The site on this DsrE family protein, from a Deltaproteobacteria bacterium, posed a mixed chemical problem. Its helices, strands and loops set nonpolar side chains, including two tryptophans, among glutamates and exposed backbone groups. A binder had to cover the greasy patches without leaving polar groups buried and unpaired.

Target sequence: MAKIVVIISHGSNSDKSSIAMTIANAAKSGGHEVAVFLTSDAVYLAKHGYADSSVYRPFKGLEELVNSYLEAKGTMWACAPCVIHRGLKNEDMLEGVVVTGAGSLLEWIAAGAQTVCY

Starting nanobody (VHH): QVQLVESGGGLVQPGGRLRLSCAASGFTSSYFYAQWYRQSPGTERELVAAITEDGSFTDYGDSVKGRFTISRDNAKTTVYLEMNSLKPEDTATYYCSANGPYGPYWGRGTQVTVSS

Here is the predicted structure of the unmutated complex.
């Protein structure tokens, strides 16, 4: 069992967010301790309705990937300055998403988390 | 255990000033994203102000911009809300919130009443 943080910087217009969420779901299913840290345009993945039309075959649809992760009680952080900069409000976020800063990420890393970046 | 304790609330006349404090304890460090929220009876809790871990970024609700200032003293693990030009509409219970890796923590709140 590993402690893993997946850092995502791409929105729905890149397959990287689909790859990253696929890895996050697989790690969660494998019994690993997982956190997803959404930065830059990736904070939109945590917004209601944003991911509903994004599909990069053969990956599952992005909305399904995000919902599956959150339904499995996956930890998901949205970078607060990135959210503020984009005019997003806490109430716009999917249930279970925490708007937070670098402190959460750094504490996870200091606790020995392996970092996977997309 | 993590604990947030607000203080500095009270009764003040319109145009007055108050300074709220949020003393945090039980954190492994003072490095957390912090917010002030407020709630009046019969309304939903609304964001008042937010500040990043190092104080480099702040944000404010539209109704308080220019009148309220959020700040922090990380040596004391304390977050502040300076409230100027207070209005009756600012009457509410004010809550401190801190977001860390293990979830959001909330204080018990402090009452601010602005009345002539």
């Amino acid at each position: 069992m590993a402690k893993i943080v997946v850092i995502i910087s791409h929105g729905s217009n890149s397959d990287k967010s689909s790859i990253a969420m696929t890895i996050a779901n697989a790690a969660k299913s494998g019994g690993h301790e997982v956190a997803v840290f959404l930065t830059s345009d990736a904070v939109y993945l945590a917004k209601h309705g944003y991911a509903d039309s994004s599909v990069y075959r053969p990956f599952k649809g992005l909305e399904e990937l995000v919902n599956s992760y959150l339904e499995a009680k996956g930890t998901m952080w949205a970078c607060a300055p990135c959210v503020i900069h984009r005019g997003l409000k806490n109430e716009d976020m999917l249930e279970g998403v925490v708007v937070t800063g670098a402190g959460s990420l750094l504490e996870w890393i200091a606790a020995g988390a392996q970092t996977v970046c997309y | 255990q993590v604990q947030l304790v607000e203080s500095g609330g009270g009764l003040v006349q319109p145009g007055g000033r108050l300074r709220l404090s949020c003393a945090a304890s039980g954190f492994t460090s003072s490095y957390f994203y912090a917010q002030w929220y407020r709630q009046s009876p019969g309304t939903e809790r609304e964001l008042v102000a937010a500040i990043t871990e190092d104080g480099s970024f702040t944000d404010y609700g539209d109704s308080v911009k220019g009148r309220f200032t959020i700040s922090r003293d990380n040596a004391k693990t304390t977050v502040y809300l300076e409230m100027n030009s207070l209005k009756p509409e600012d009457t509410a219970t004010y809550y401190c919130s801190a977001n860390g890796p293990y979830g959001p923590y909330w204080g018990r709140g402090t009452q601010v009443t602005v009345s002539s």

Residues are numbered sequentially along each chain, not by an antibody scheme. All structures were models, and every effect on binding was predicted from them rather than measured. Each candidate was made from the baseline, the best design up to that point, and compared with it.

## Candidate 1: G100H

G100, in the binder's CDR3, only grazed the target's S104. The interaction between the target and the G100H variant was predicted to suffer. Histidine had no reliable pose, so its contacts were unknown; the loop may have needed glycine's small size or flexibility.

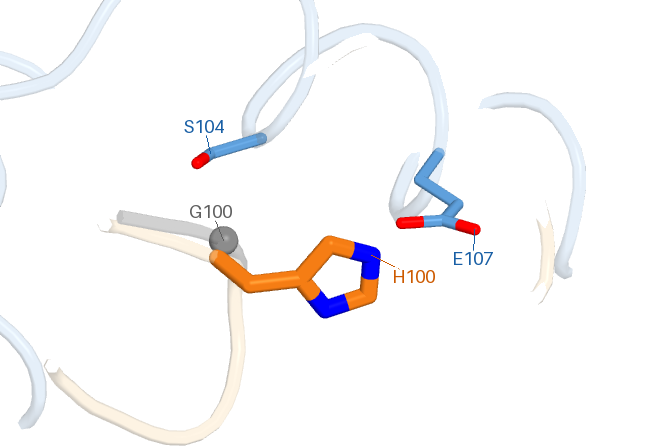
G100H near the target's S104 and E107, with the old side chain gray, the new one orange and target residues blue. These views use one predicted model apiece and draw its polar contacts as dashes; the discussion ignores those that don't recur across predictions.

## Candidate 2: Y33D/E53Y

The binder's Y33 (CDR1) lay against the target's A80, V99 and T100, while E53 (CDR2) hydrogen-bonded to the target backbone at G101, A102 and G103. What Y33D/E53Y did to predicted binding was weaken it greatly. The model could not place the variant with confidence. Putting a charge on a largely nonpolar patch and removing the backbone's carboxylate partner were both plausible costs.

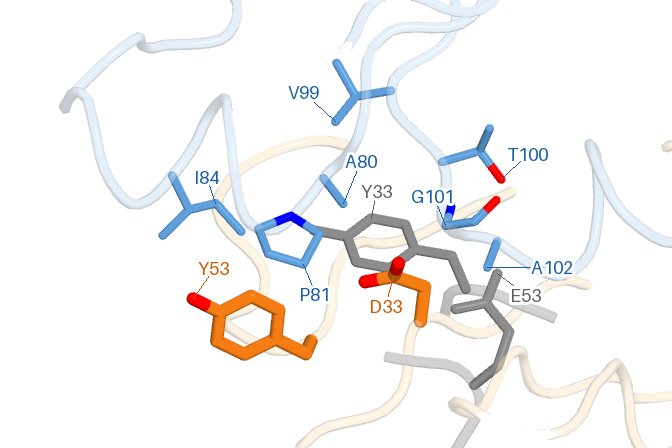
Y33D/E53Y with the target's A80, V99, T100, G101 and A102.

## Candidate 3: N99F/P104V

In the binder's CDR3, N99 touched the target's V98 and hydrogen-bonded to the backbone of V99, while P104 brushed V98. In simulations of the complex, N99F/P104V was predicted to bind far less favorably than the baseline. Its pose was uncertain, but a phenylalanine side chain cannot replace an amide's hydrogen bond, which may have contributed.

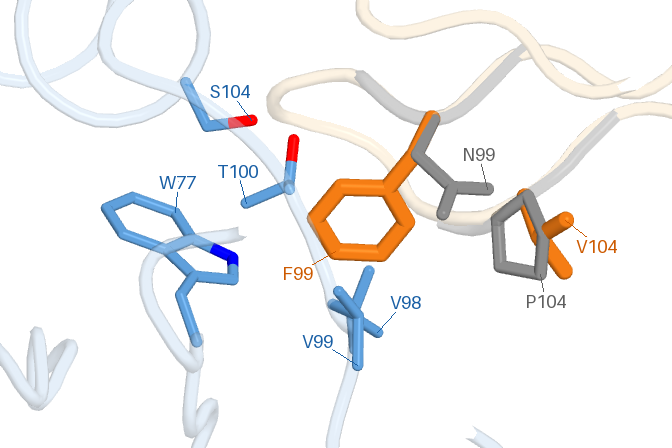
N99F/P104V laid onto the baseline's pose, near the target's W77, V98 and V99.

## Candidate 4: F57Y/P101N

The binder's F57 (CDR2) rested on the target's P81, and P101 (CDR3) nestled among W77, S104, E107 and W108. The modelled interaction suffered badly with F57Y/P101N. No dependable pose emerged to show which edit was responsible.

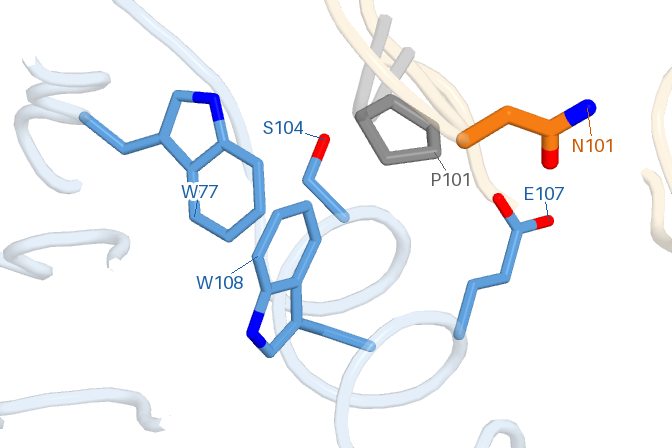
P101N with the target's W77, S104, E107 and W108.

## Candidate 5: G100Y

This edit put tyrosine in place of the binder glycine that skimmed the target's S104. G100Y was predicted to weaken binding. The ring met the target's G103 and E107 and hydrogen-bonded to the latter, so contacts alone did not explain the loss. As with histidine, bulk may have strained the loop.

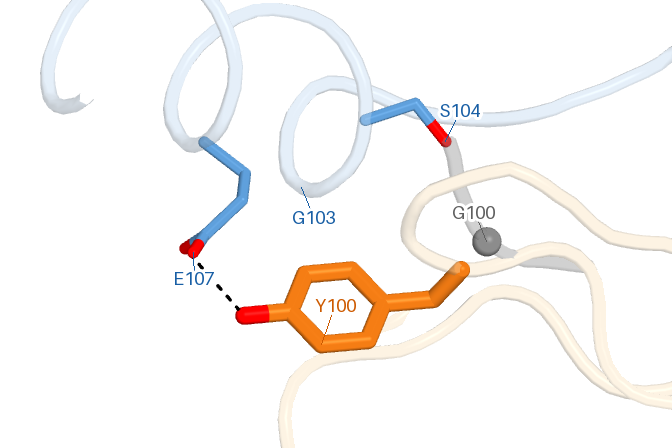
G100Y with the target's G103, S104 and E107.

## Candidate 6: P101T/P104R

Both edits replaced CDR3 prolines: P101, beside the target's two tryptophans, and P104, which scarcely reached V98. In simulations, P101T/P104R was predicted to bind more favorably, and it became the baseline.

T101 packed against the target's W77, S104 and E107, hydrogen-bonding to the last two and, through backbone, to W77. R104 lay against the target's N90. Elsewhere, the binder's Y33 reached I84, Q35 bonded to N90 and Y37 to E91, while Y31 left the target's G103. The richer polar network probably helped, though neither edit could be credited alone.

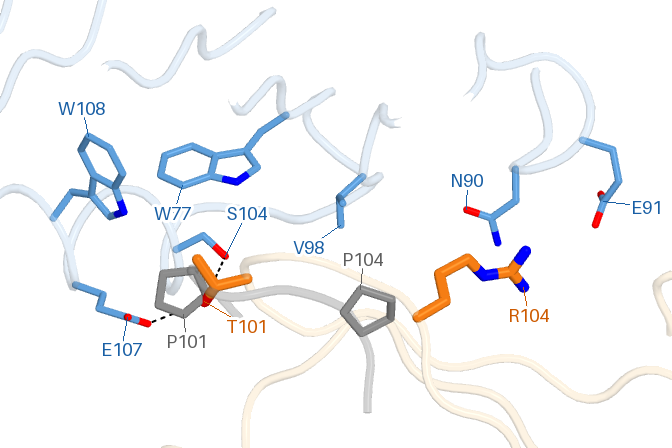
P101T/P104R with the target's W77, N90, E91, S104 and E107.

## Candidate 7: Y33R/T101S

The binder's Y33 now covered the target's A80, I84 and V99, and T101 sat against W77, S104 and E107. The computed interaction deteriorated sharply with Y33R/T101S, and the pose was unreliable. Arginine, like aspartate earlier, brought charge to a greasy patch, while serine lacked threonine's methyl group; either could have mattered.

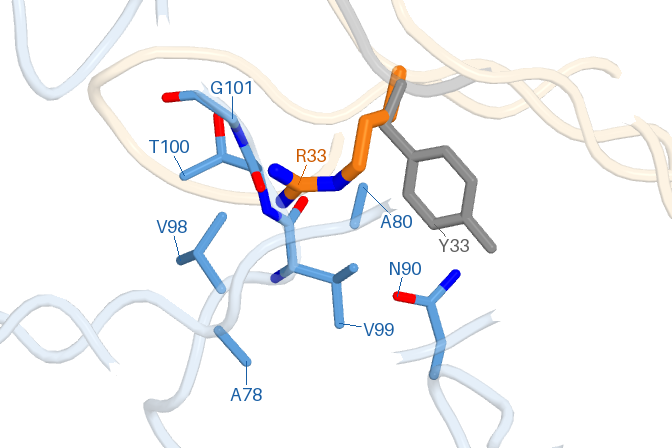
Y33R laid onto the baseline's pose, near the target's A80, N90, V99 and T100.

## Candidate 8: Y31F

Y31, in the binder's CDR1, no longer made steady contact with the target. Y31F strengthened predicted binding and was carried forward. Phenylalanine made no steady contact either, but the binder's E53 gained a hydrogen bond to the backbone of the target's G103. Any benefit from dropping the hydroxyl was probably indirect.

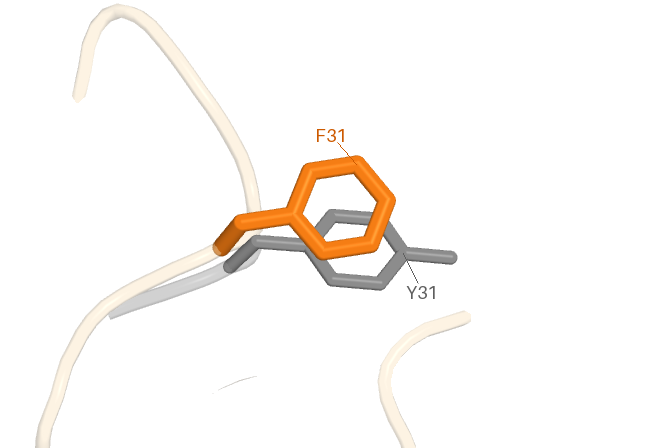
Y31F, with no target residue close enough to be drawn.

## Candidate 9: T52V/F57V

In the binder's CDR2, T52 touched the target's A80 and P81, and F57 also touched P81. The T52V/F57V variant was computed to bind more favorably and became the baseline. V52 kept both contacts, while V57 settled against the target's I84. Valine has threonine's shape without its hydroxyl, and two compact nonpolar groups may have suited this helix better.

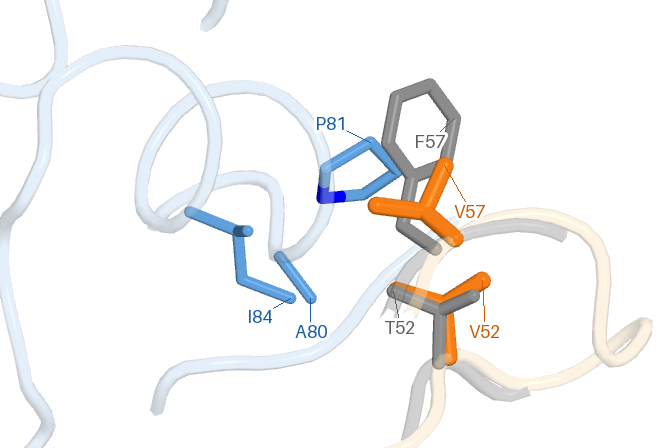
T52V/F57V with the target's A80, P81 and I84.

## Candidate 10: Y33W/G100Y

The binder's Y33 packed against the target's A80, I84 and V99, while G100 lightly touched V98, T100 and S104. The interaction was predicted to suffer heavily with Y33W/G100Y. W33 added a contact with N90, Y100 bonded to E107 and F31 reached the target's G103, but T101 lost its packing against E107. The new tyrosine may have intruded on its neighbor.

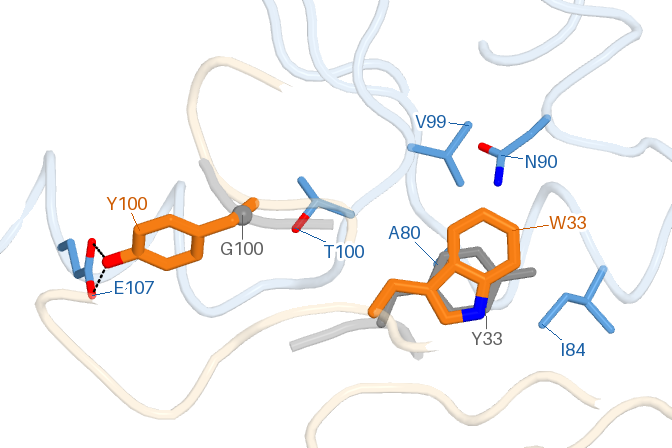
Y33W/G100Y with the target's A80, I84, N90, V99 and E107.

## Candidate 11: G100F/Y102F

Near the lightly engaged G100, the binder's Y102 leaned on the target's T75 and hydrogen-bonded to W108. What G100F/Y102F did to modelled binding was weaken it. F100 hardly reached V98, F102 packed against W108 without a hydrogen bond, and T101 lost its packing against S104 and E107. Crowding and the missing hydroxyl were both possible causes.

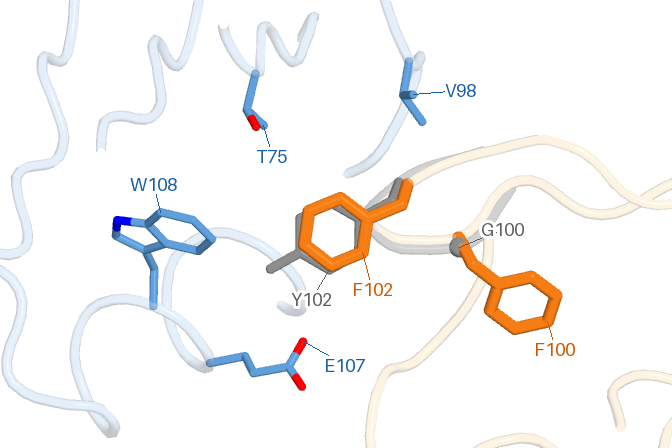
G100F/Y102F with the target's T75, V98, E107 and W108.

## Candidate 12: Q35L/R104H

The binder's Q35 (CDR1) hydrogen-bonded to the target's N90, while R104 lay against N90 and by now formed a salt bridge with E91. In simulations, Q35L/R104H was predicted to bind far less favorably. L35 only brushed N90, H104 grazed V97 and V98, and the binder's N99 lost a bond to N90. Leucine cannot bond through its side chain, and histidine is short and mostly neutral, so this polar patch probably lacked partners.

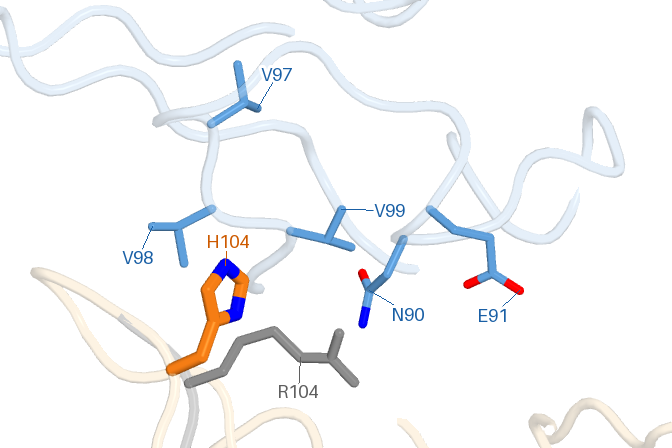
R104H with the target's N90, E91, V97 and V98.

## Candidate 13: G100Y/Y102F

These edits replaced the binder's G100, barely in contact, and Y102, the partner of the target's T75 and W108. The predicted interaction was much poorer with G100Y/Y102F. Y100 and the binder's S29 bonded to E107, and F102 touched T75 and W108. However, T101 lost its packing against W77 and its hold on S104, again suggesting that a ring at position 100 displaced it.

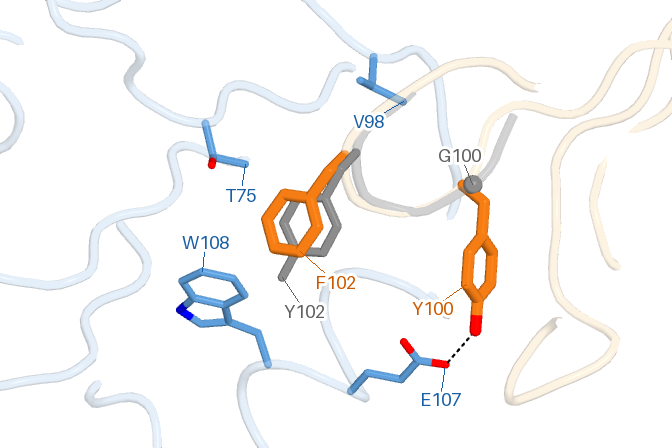
G100Y/Y102F with the target's T75, V98, E107 and W108.

## Candidate 14: V52L/Y102V

The binder's V52 fitted against the target's A80 and P81, and Y102 spanned T75 and W108. V52L/Y102V greatly weakened computed binding. L52 kept only P81, and V102 merely skimmed V98. E53 exchanged its bond to the target's G103 for one to T100, and T101 lost S104. Leucine was perhaps too long and valine too short for their respective places.

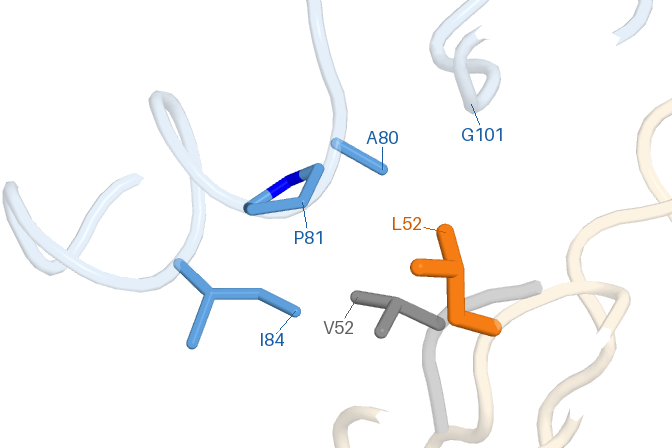
V52L with the target's A80, P81, I84 and G101.

## Candidate 15: V57W/R104L

The binder's V57 touched the target's I84, and R104 engaged N90 and E91. From simulations of the complex, V57W/R104L was expected to bind far less favorably than the baseline. With no trustworthy pose, tryptophan's bulk and the loss of arginine's charge both remained possible explanations.

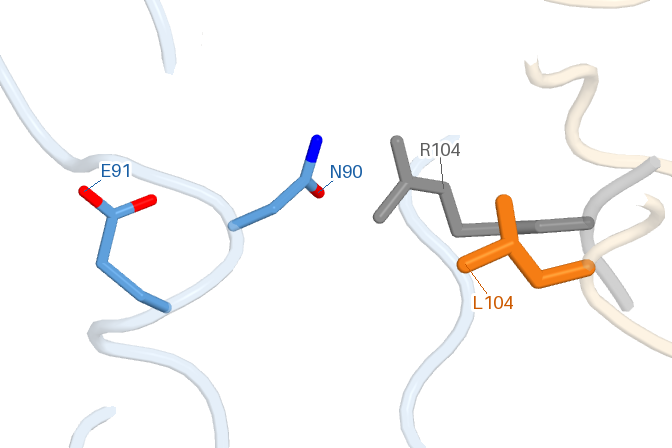
R104L with the target's N90 and E91.

## Candidate 16: Y102K

Here the binder's Y102, packed against the target's T75 and bonded to W108, was changed alone. The modelled interaction suffered with Y102K. Lysine found no steady partner, suggesting that a flexible, charged chain was a poor substitute for a ring bearing a hydroxyl.

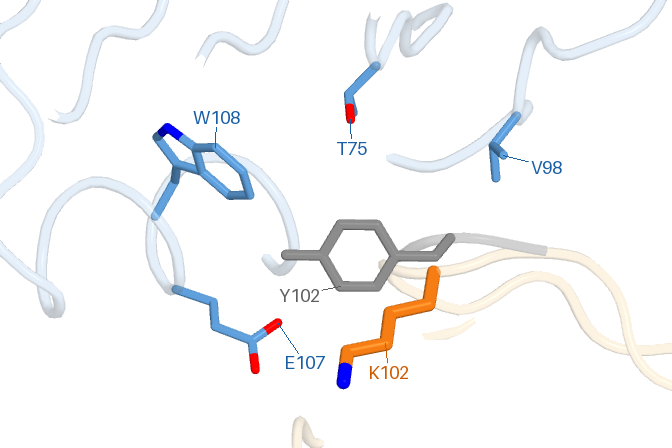
Y102K with the target's T75, V98, E107 and W108.

## Candidate 17: F31L/G103T

The binder's F31 had no lasting target contact, and its G103, in CDR3, just brushed the target's V98. F31L/G103T was predicted to strengthen binding and became the baseline. L31 packed against the target's G103, T103 remained marginal, and T101 lost its bond to S104. Leucine may have fitted the helix more closely, or threonine may have steadied the loop.

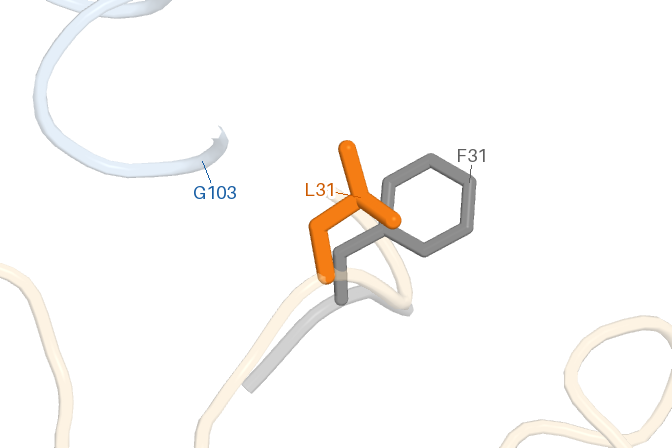
F31L with the target's G103.

## Candidate 18: E53D/T101P

The binder's E53 bonded to the target backbone from G101 to G103, while T101 packed against W77, S104 and E107 and bonded to W77 and E107. The E53D/T101P variant was computed to bind less favorably and was not kept. The shorter D53 held the backbone of A102 and G103 but lost the bond to G101, and the restored proline retained only the backbone bond to W77. Both losses probably counted.

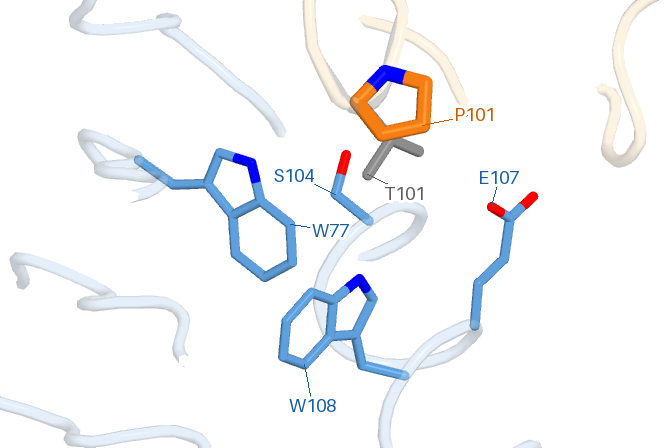
T101P with the target's W77, S104, E107 and W108.

## What the predictions favored

The best design was candidate 17, carrying Y31L/T52V/F57V/P101T/G103T/P104R. Its interface was modelled with confidence, and it was predicted to bind far more favorably than the starting nanobody.

Final sequence: QVQLVESGGGLVQPGGRLRLSCAASGFTSSLFYAQWYRQSPGTERELVAAIVEDGSVTDYGDSVKGRFTISRDNAKTTVYLEMNSLKPEDTATYYCSANGTYTRYWGRGTQVTVSS

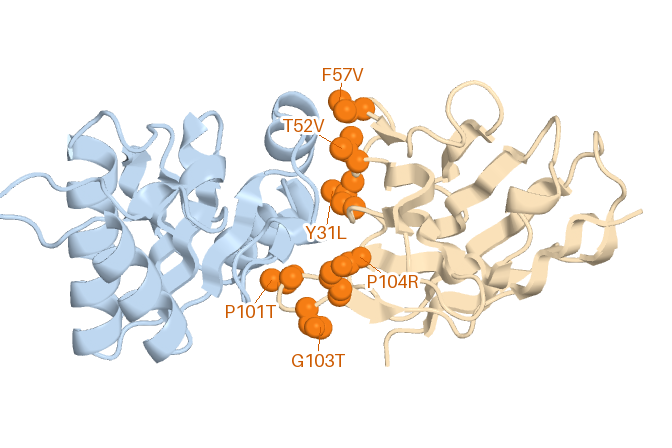
The final complex, with the target pale blue, the binder pale orange and side chains that differ from the start as orange spheres.

The predictions favored nonpolar cover for the target's A80, P81 and I84, supplied by the binder's Y33 and compact valines at 52 and 57, with leucine at 31 against the target's G103. Polar groups did best with matching partners: the binder's E53 at the target's G101–G103 backbone, Q35, N99 and framework Y37 around N90, R104 opposite E91, and D59 opposite K89. In CDR3, the models favored threonine at 101 against the target's W77, S104 and E107, and tyrosine at 102 against T75 and W108.

The clearest thing to avoid was a ring in place of the binder's G100, which lowered predicted binding even when it added a hydrogen bond. Lysine at 102 was also disfavored. Charge at 33 and loss of arginine at 104 looked costly too, although those edits, like most of the favorable ones, were only seen in pairs.